Student: A phenylalanine in one of the target's loops sits among several nanobody side chains. The target is a forkhead box transcription factor from Bacillales, possibly just one domain.

Target sequence: MRLDLVRKIEFAIKSHGGKATLKEIYDYVEKSFYQLGLDDYKDWKSQVRKHIHMHSSDCDIYRGERDLFYSVEGKGKGIWGLRQSNT

Starting nanobody: QVQLVESGGGLVQAGGSLRLSCAASGRISRIDEMGWFRQAPGKEREFVAAIEWVFGSTYYADSVKGRFTISRDNAKNTVYLQMNSLKPEDTAVYYCAALALVRRSSGSTTLDVYWGQGTQVTVSS

In silico complex, binder last:
């Protein structure tokens, strides 16, 4: 479940040219055919944000997971990018 | 508007093969995913397979893994489903679906799911 949600976030950002707003990420995750039972989550948008932050070394809750995302123009702007895929 | 045109369904004996095709047409700015769903009588529509359009990642329901292969032709906006080792349990109407960004006449774009009319696959034992 958690790994599959992180993959969906990654694809959402890739499909938007490597940078995406939270709204763009939410829209993709919600509508993707391979859904992970989002209706089973009380607040799936919060889960999306949590997993972005857990996989971004820019964020306070980061604890050494794979460092996949970065905050474009600083935290609080709601724009997220992918770190280099070949690194 | 977006139209999905399906072909390739039919009657086949257990253990046989079929290949489904689905072509998307219309005012499409981009396709994000295409895939196949199926519905047997008295059951809910269930996911079969999907392909993410930009990177080609594929996803399969557990019940079809190793037997079905999804593929695409980007130039034709077409998705294919190769169905091998068919079982009577695969009998269903198969629906093509596209997750696509479509340009409205207002100039705005909308990401939405579009469906084909379905094609019958019947697997006899």
């Amino acid at each position: 479940m958690r790994l599959d949600l992180v993959r969906k976030i990654e694809f959402a950002i890739k499909s938007h040219g490597g940078k995406a707003t939270l709204k763009e990420i939410y829209d993709y995750v919600e509508k993707s055919f391979y859904q992970l039972g989002l209706d089973d989550y009380k607040d799936w948008k919060s889960q999306v944000r949590k997993h972005i932050h857990m996989h971004s070394s820019d964020c306070d809750i980061y604890r050494g997971e794979r460092d996949l995302f970065y905050s474009v123009e600083g935290k609080g702007k709601g724009i997220w990018g992918l770190r280099q895929s070949n690194t | 508007q977006v139209q999905l045109v399906e072909s390739g369904g039919g009657l086949v004996q257990a253990g046989g093969s079929l290949r489904l095709s689905c072509a998307a047409s219309g005012r499409i700015s981009r396709i994000d995913e295409m895939g196949w769903f199926r519905q047997a009588p008295g059951k809910e529509r269930e996911f079969v397979a999907a392909i993410e359009w930009v990177f080609g990642s594929t996803y399969y329901a557990d019940s079809v893994k190793g037997r079905f292969t999804i593929s695409r032709d980007n130039a034709k906006n077409t998705v294919y489903l190769q169905m091998n080792s068919l079982k009577p349990e695969d009998t269903a109407v198969y629906y093509c679906a596209a997750l696509a960004l479509v340009r409205r006449s207002s100039g705005s774009t909308t990401l939405d799911v579009y469906w084909g009319q379905g094609t019958q696959v019947t697997v006899s034992s």

How should I read the trials?

Tutor: Structures and binding outcomes alike are computed predictions, not measurements. Each trial changes the nanobody and is compared with the baseline, the best design so far. Numbering is sequential along each chain, not an antibody scheme.

Student: What does p.Val54Leu + p.Tyr59Asn do in CDR2?

Tutor: Val54 has no steady contact, while Tyr59 rests against target Tyr34. The pair ranks lower. No reliable pose emerges, so the cause is unclear.

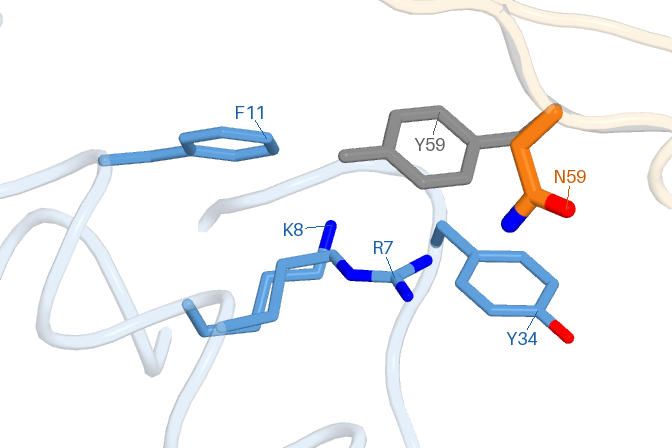
Close-up of p.Tyr59Asn on the baseline pose near target Arg7 and Tyr34, with the old side chain gray, the new orange and target residues blue. The close-ups each come from a single predicted structure, whose polar contacts are dashed; the discussion ignores those that don't recur across predictions.

Student: And p.Tyr59Asn alone?

Tutor: Replacing that same ring beside target Tyr34 is predicted to impair binding. The pose is again uncertain; perhaps this starting interface depends on the aromatic contact.

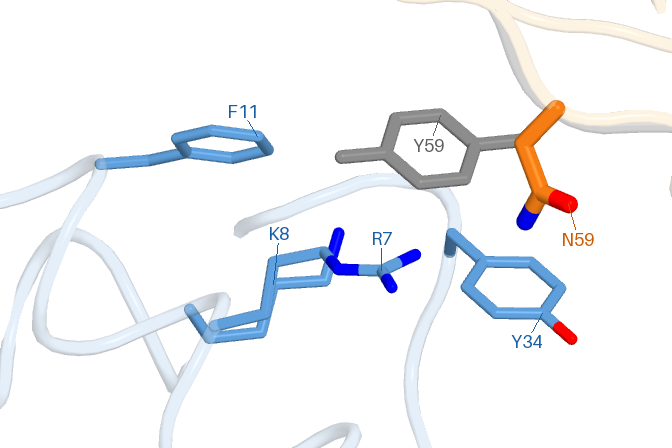
p.Tyr59Asn on the baseline pose, near target Phe11 and Tyr34.

Student: What about p.Phe55Met + p.Ser57Ala + p.Leu99Tyr?

Tutor: Phe55 and Ser57 in CDR2 lack steady contacts; Leu99 in CDR3 touches target Lys31 and Phe33. The combination is expected to hurt. Tyrosine might crowd that spot, but there is no dependable pose to check.

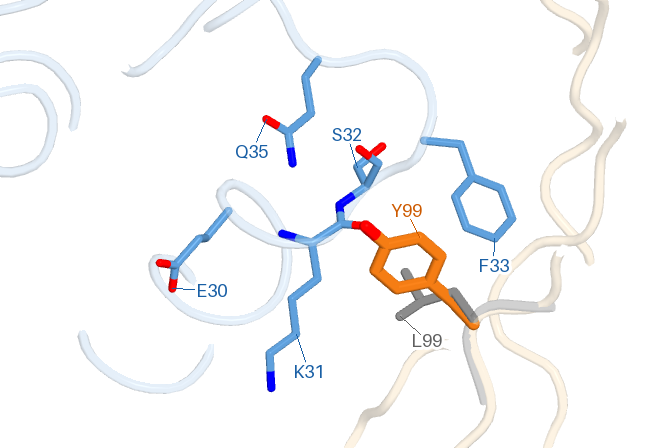
p.Leu99Tyr on the baseline pose, near target Lys31 and Phe33.

Student: How does p.Glu33Phe + p.Ala50Asn + p.Tyr59Met fare?

Tutor: Glu33 in CDR1 hydrogen-bonds to target Tyr28, Ser32 and the Phe33 backbone. Ala50 touches target Phe33, and Tyr59 target Tyr34. The variant ranks lower, with no settled pose. A phenylalanine side chain cannot make glutamate's hydrogen bonds, though any of the changes could be responsible.

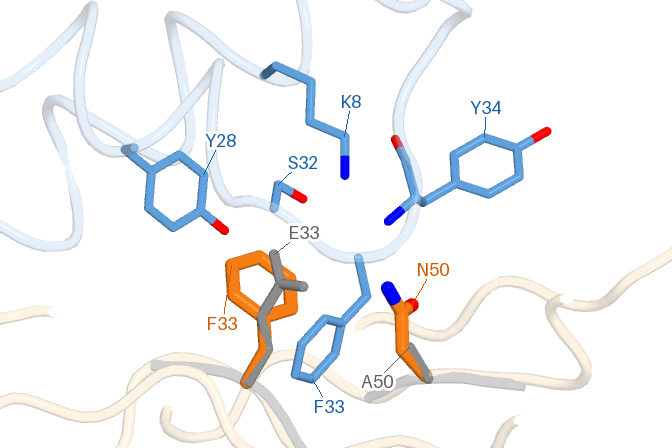
p.Glu33Phe + p.Ala50Asn on the baseline pose, near target Tyr28, Ser32 and Phe33.

Student: And p.Glu33Tyr + p.Ala98Leu?

Tutor: Glu33 holds that polar network, while Ala98 in CDR3 only grazes target Phe33. Together they are predicted to be damaging. The pose is unresolved, but tyrosine's hydroxyl may be a poor substitute for a carboxylate.

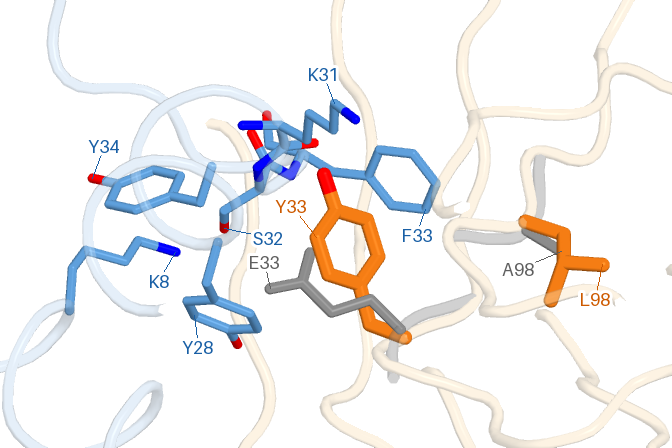
p.Glu33Tyr + p.Ala98Leu on the baseline pose, near target Tyr28 and Phe33.

Student: What happens with p.Asp32Phe + p.Phe55Val?

Tutor: Asp32 in CDR1 lies against target Tyr28, and Phe55 has no steady partner. The modelled interface improves greatly, making this the baseline. The new Phe32 spans target Ser15, His16 and Tyr28, Val55 meets target Phe11, and Leu111 gains target Asp27. This ring-rich surface probably suits a nonpolar ring better than a charge, though both changes may contribute.

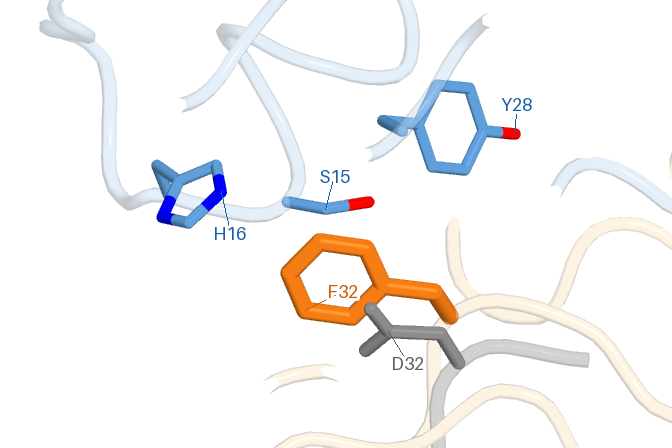
p.Asp32Phe with target Ser15, His16 and Tyr28.

Student: What of p.Leu111Met + p.Val113Thr in CDR3?

Tutor: Leu111 touches target Asp27 and Tyr28, and its backbone hydrogen-bonds to target Lys31. Val113 contacts target Phe33. The pair is predicted to be tolerated without gain, so the baseline stays. Both replacements keep those contacts, plausibly because their sizes are similar.

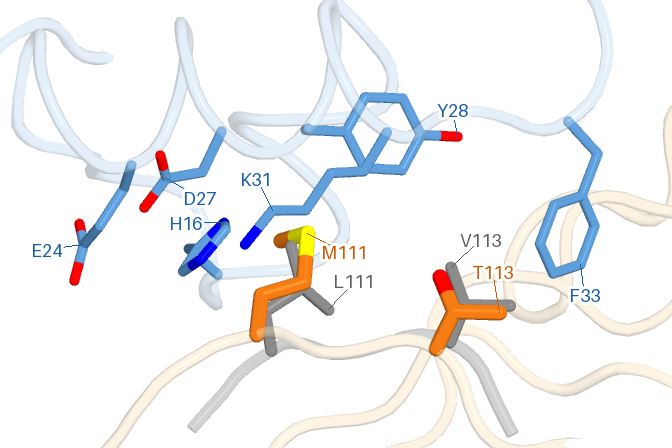
p.Leu111Met + p.Val113Thr with target Tyr28, Lys31 and Phe33.

Student: And p.Val54Leu by itself?

Tutor: Val54 just brushes target Ser15. The change is predicted to improve binding and is carried forward. Leucine's extra length seems to help it reach target Phe11 and Lys14. Nearby, Phe32 gains target Phe11, while target Arg7 forms a salt bridge with Glu52 and a hydrogen bond with Ser57.

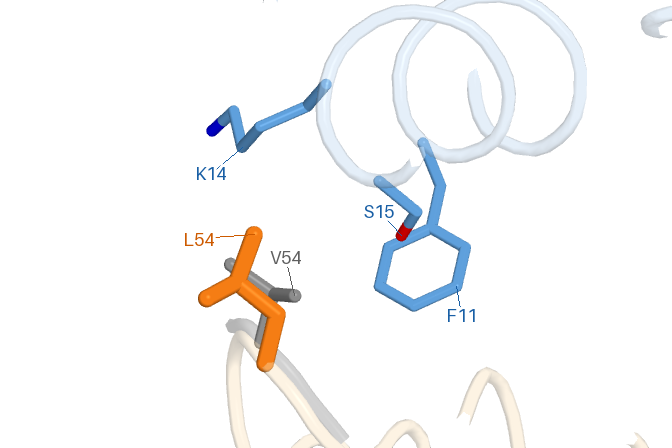
p.Val54Leu with target Phe11, Lys14 and Ser15.

Student: What would p.Leu111Phe do?

Tutor: Leu111 still meets target Asp27 and Tyr28, with its backbone bond to target Lys31. The modelled interface deteriorates. The ring touches the same residues, but that bond disappears and Phe32 loses target Phe11. Its rigid bulk may shift the fit.

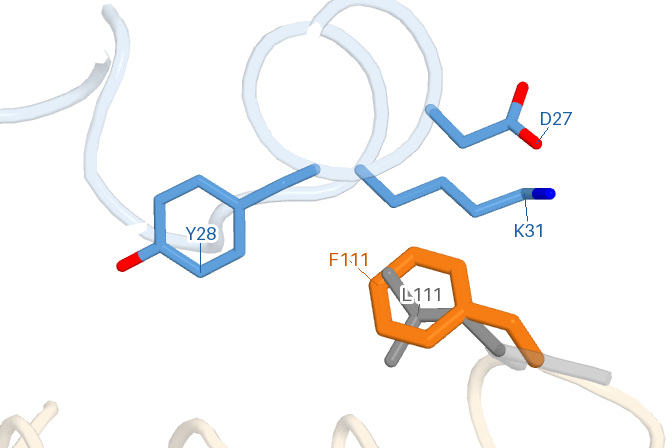
p.Leu111Phe with target Asp27, Tyr28 and Lys31.

Student: How about p.Arg30His + p.Ser57Ile + p.Tyr59Val?

Tutor: Arg30 in CDR1 hydrogen-bonds to the target's Ser15 backbone. Ser57 and Tyr59 bond to target Arg7, and Tyr59 also touches target Tyr34. This ranks far lower. Those hydrogen bonds vanish, and framework Phe47 loses target Phe33. Ile57 reaches target Leu3, Val59 reaches target Met1, and backbone bonds to target Tyr34 appear, apparently without compensating.

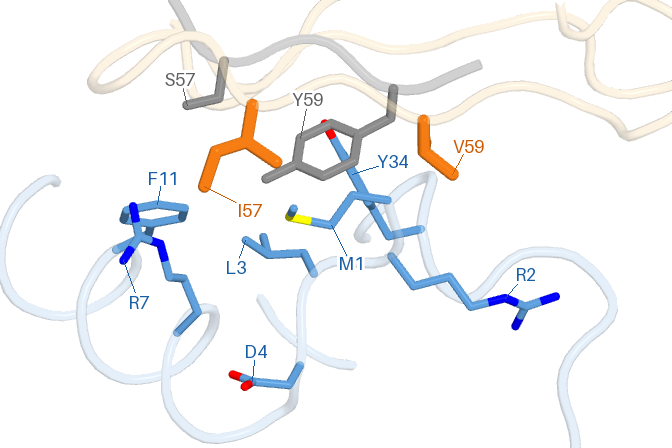
p.Ser57Ile + p.Tyr59Val with target Leu3, Arg7 and Tyr34.

Student: And p.Phe32Tyr + p.Gly35Arg in CDR1?

Tutor: Phe32 sits among target Phe11, Ser15, His16 and Tyr28; Gly35 hardly contacts target Phe33. The pair is predicted to be severely damaging. No convincing pose remains; either the added hydroxyl or the bulky arginine might lack room.

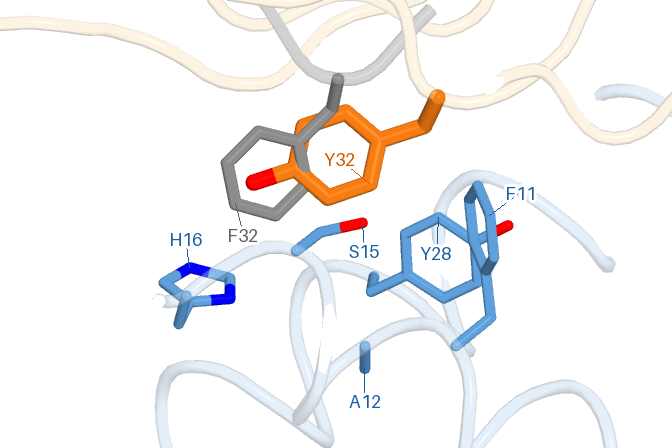
p.Phe32Tyr with target Phe11, His16 and Tyr28.

Student: What does p.Val113Thr do alone?

Tutor: Val113 leans on target Phe33. The variant ranks about level, leaving the baseline unchanged. Threonine keeps the contact, probably because it shares valine's branched shape.

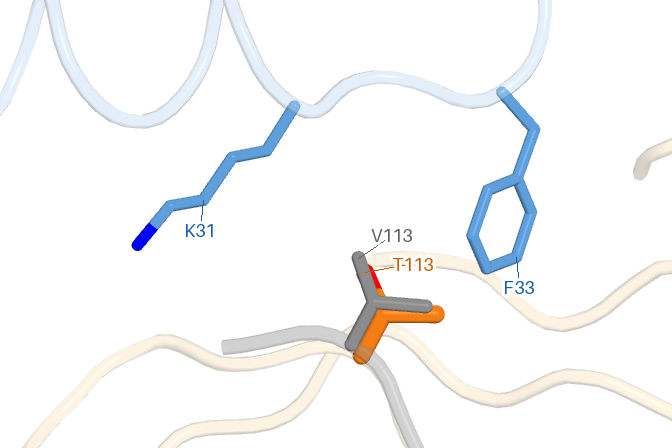
p.Val113Thr with target Lys31 and Phe33.

Student: What about p.Glu33Leu + p.Leu54Ala + p.Leu99Arg?

Tutor: Glu33 supplies its hydrogen bonds, Leu54 touches target Phe11 and Lys14, and Leu99 meets target Tyr28, Lys31 and Phe33. The set is expected to hurt badly. The pose is undetermined, but lost bonds, reduced packing and a positive charge near target Lys31 are all plausible causes.

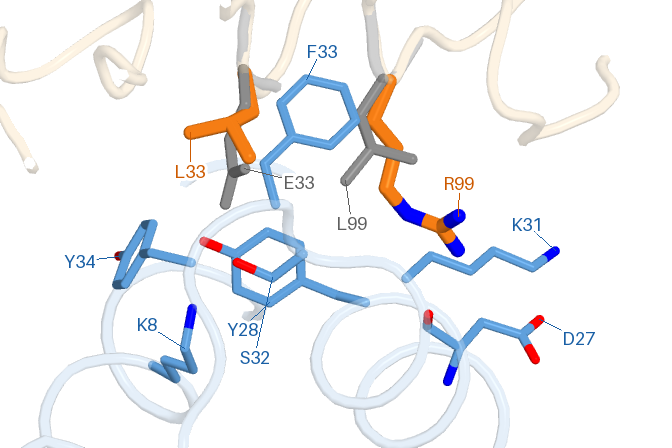
p.Glu33Leu + p.Leu99Arg on the baseline pose, near target Tyr28, Lys31 and Phe33.

Student: And p.Thr58Leu + p.Tyr59Asn + p.Val113Thr?

Tutor: Thr58 in CDR2 has no steady contact, Tyr59 bonds to target Arg7 and touches target Tyr34, and Val113 meets target Phe33. This ranks higher and becomes the baseline. Asn59 keeps only target Tyr34, Thr113 keeps target Phe33, Leu58 finds no partner, and Leu54 loses target Phe11. The contacts don't explain the gain. Since Asn59 ranked lower in the starting design, its effect may depend on context.

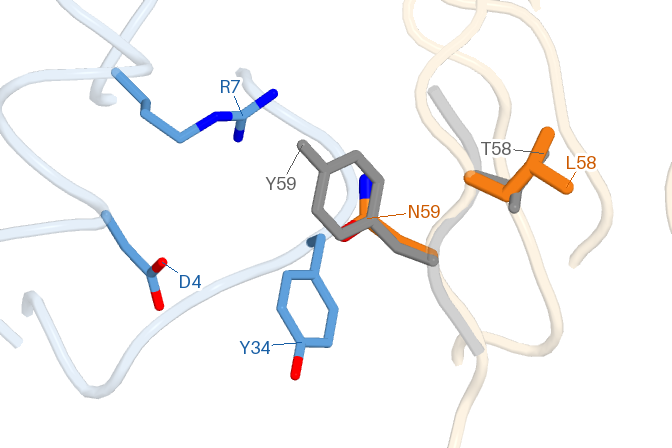
p.Thr58Leu + p.Tyr59Asn with target Asp4, Arg7 and Tyr34.

Student: How does p.Ser57Gly + p.Ala97Thr compare?

Tutor: Ser57 now only skims target Arg7, and Ala97 in CDR3 touches target Phe33. The pair is predicted to impair binding. Thr97 keeps its contact and Gly57 makes a backbone bond to target Tyr34, which gains other neighbors but loses framework Phe47. Glycine's flexibility or threonine's bulk could be the cost.

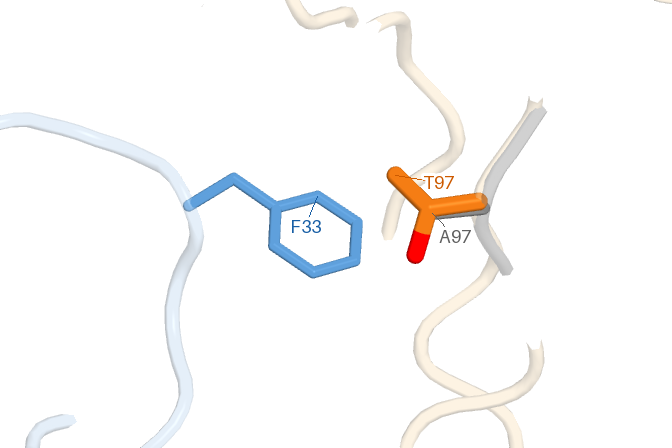
p.Ala97Thr with target Phe33.

Student: What of p.Ile28Thr + p.Leu54Phe + p.Asn59Tyr?

Tutor: Ile28 in CDR1 has no steady contact, Leu54 touches target Lys14, and Asn59 target Tyr34. The modelled interface deteriorates. Thr28 remains unengaged, Phe54 trades target Lys14 for Phe11, and Tyr59 regains its bond to target Arg7. Restoring that bond is not enough, and no single cause stands out.

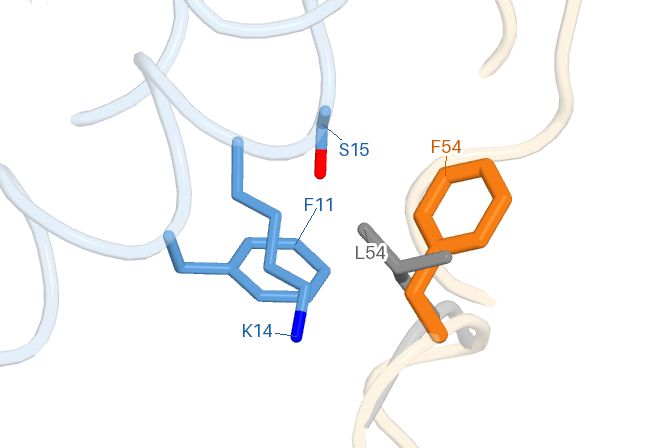
p.Leu54Phe with target Phe11, Lys14 and Ser15.

Student: And p.Glu33Gly?

Tutor: Glu33 still bonds to target Tyr28, Ser32 and the Phe33 backbone. Removing its side chain ranks far lower. No trustworthy pose survives, suggesting that this network anchors the nanobody, consistent with every other replacement tried here.

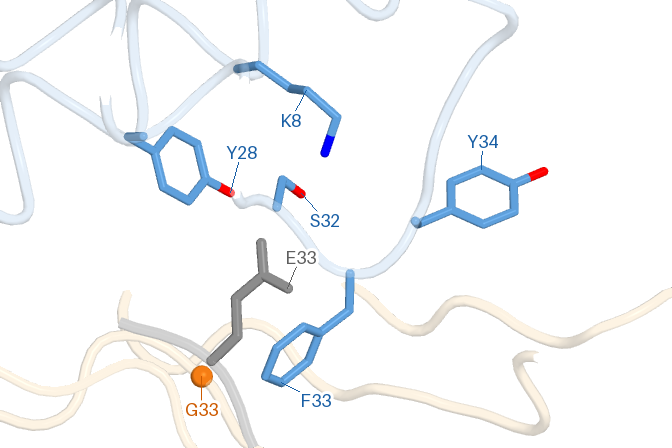
p.Glu33Gly on the baseline pose, near target Tyr28, Ser32 and Phe33.

Student: What happens with p.Phe32Asn?

Tutor: Phe32 covers target Phe11, Ser15, His16 and Tyr28. The change is expected to hurt greatly. Asn32 keeps target Tyr28 and hydrogen-bonds to target Ser15 but loses the other rings, and Asp112 loses its salt bridge to target Lys31. A small polar group apparently cannot replace broad aromatic packing.

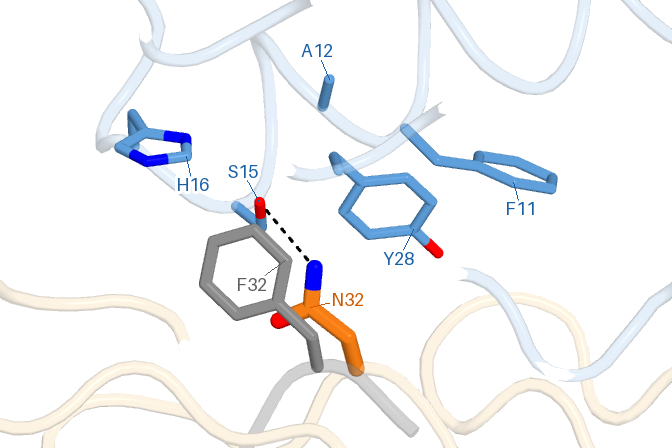
p.Phe32Asn with target Phe11, Ser15, His16 and Tyr28.

Student: Which design is best overall?

Tutor: The one carrying p.Asp32Phe + p.Val54Leu + p.Phe55Val + p.Thr58Leu + p.Tyr59Asn + p.Val113Thr. It ranks far higher than the start, with a moderately confident predicted interface.

Final nanobody: QVQLVESGGGLVQAGGSLRLSCAASGRISRIFEMGWFRQAPGKEREFVAAIEWLVGSLNYADSVKGRFTISRDNAKNTVYLQMNSLKPEDTAVYYCAALALVRRSSGSTTLDTYWGQGTQVTVSS

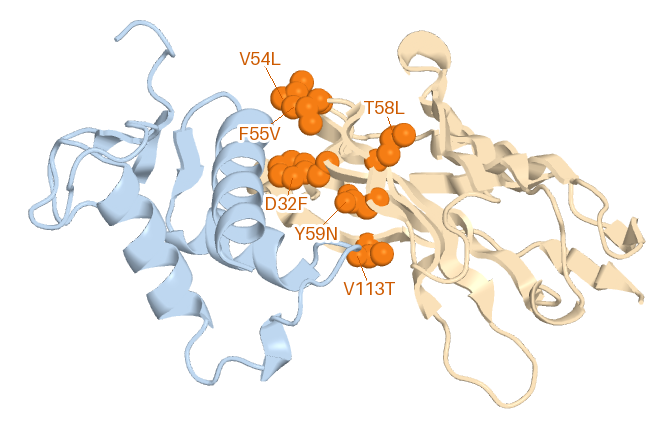
The final complex, with the target pale blue, the nanobody pale orange and side chains differing from the start as orange spheres.

Student: So what does this target want?

Tutor: The predictions favor phenylalanine at nanobody position 32, among target Phe11, His16 and Tyr28, and glutamate at 33, bonding to target Tyr28, Ser32 and the Phe33 backbone. Target Phe33 is surrounded by mostly nonpolar side chains: Phe37, Phe47, Ala50, Ala97 and Leu99, with valine or threonine at 113. Leucine suits position 54 near target Lys14, Val55 covers target Phe11, and Glu52 and Asp112 pair with target Arg7 and Lys31. Position 111 favors leucine or methionine, while 59 appears to depend on context.

They disfavor replacing Glu33, a small polar residue at 32 and phenylalanine at 111. Larger side chains around target Phe33 also look risky, though those were tried only in combination.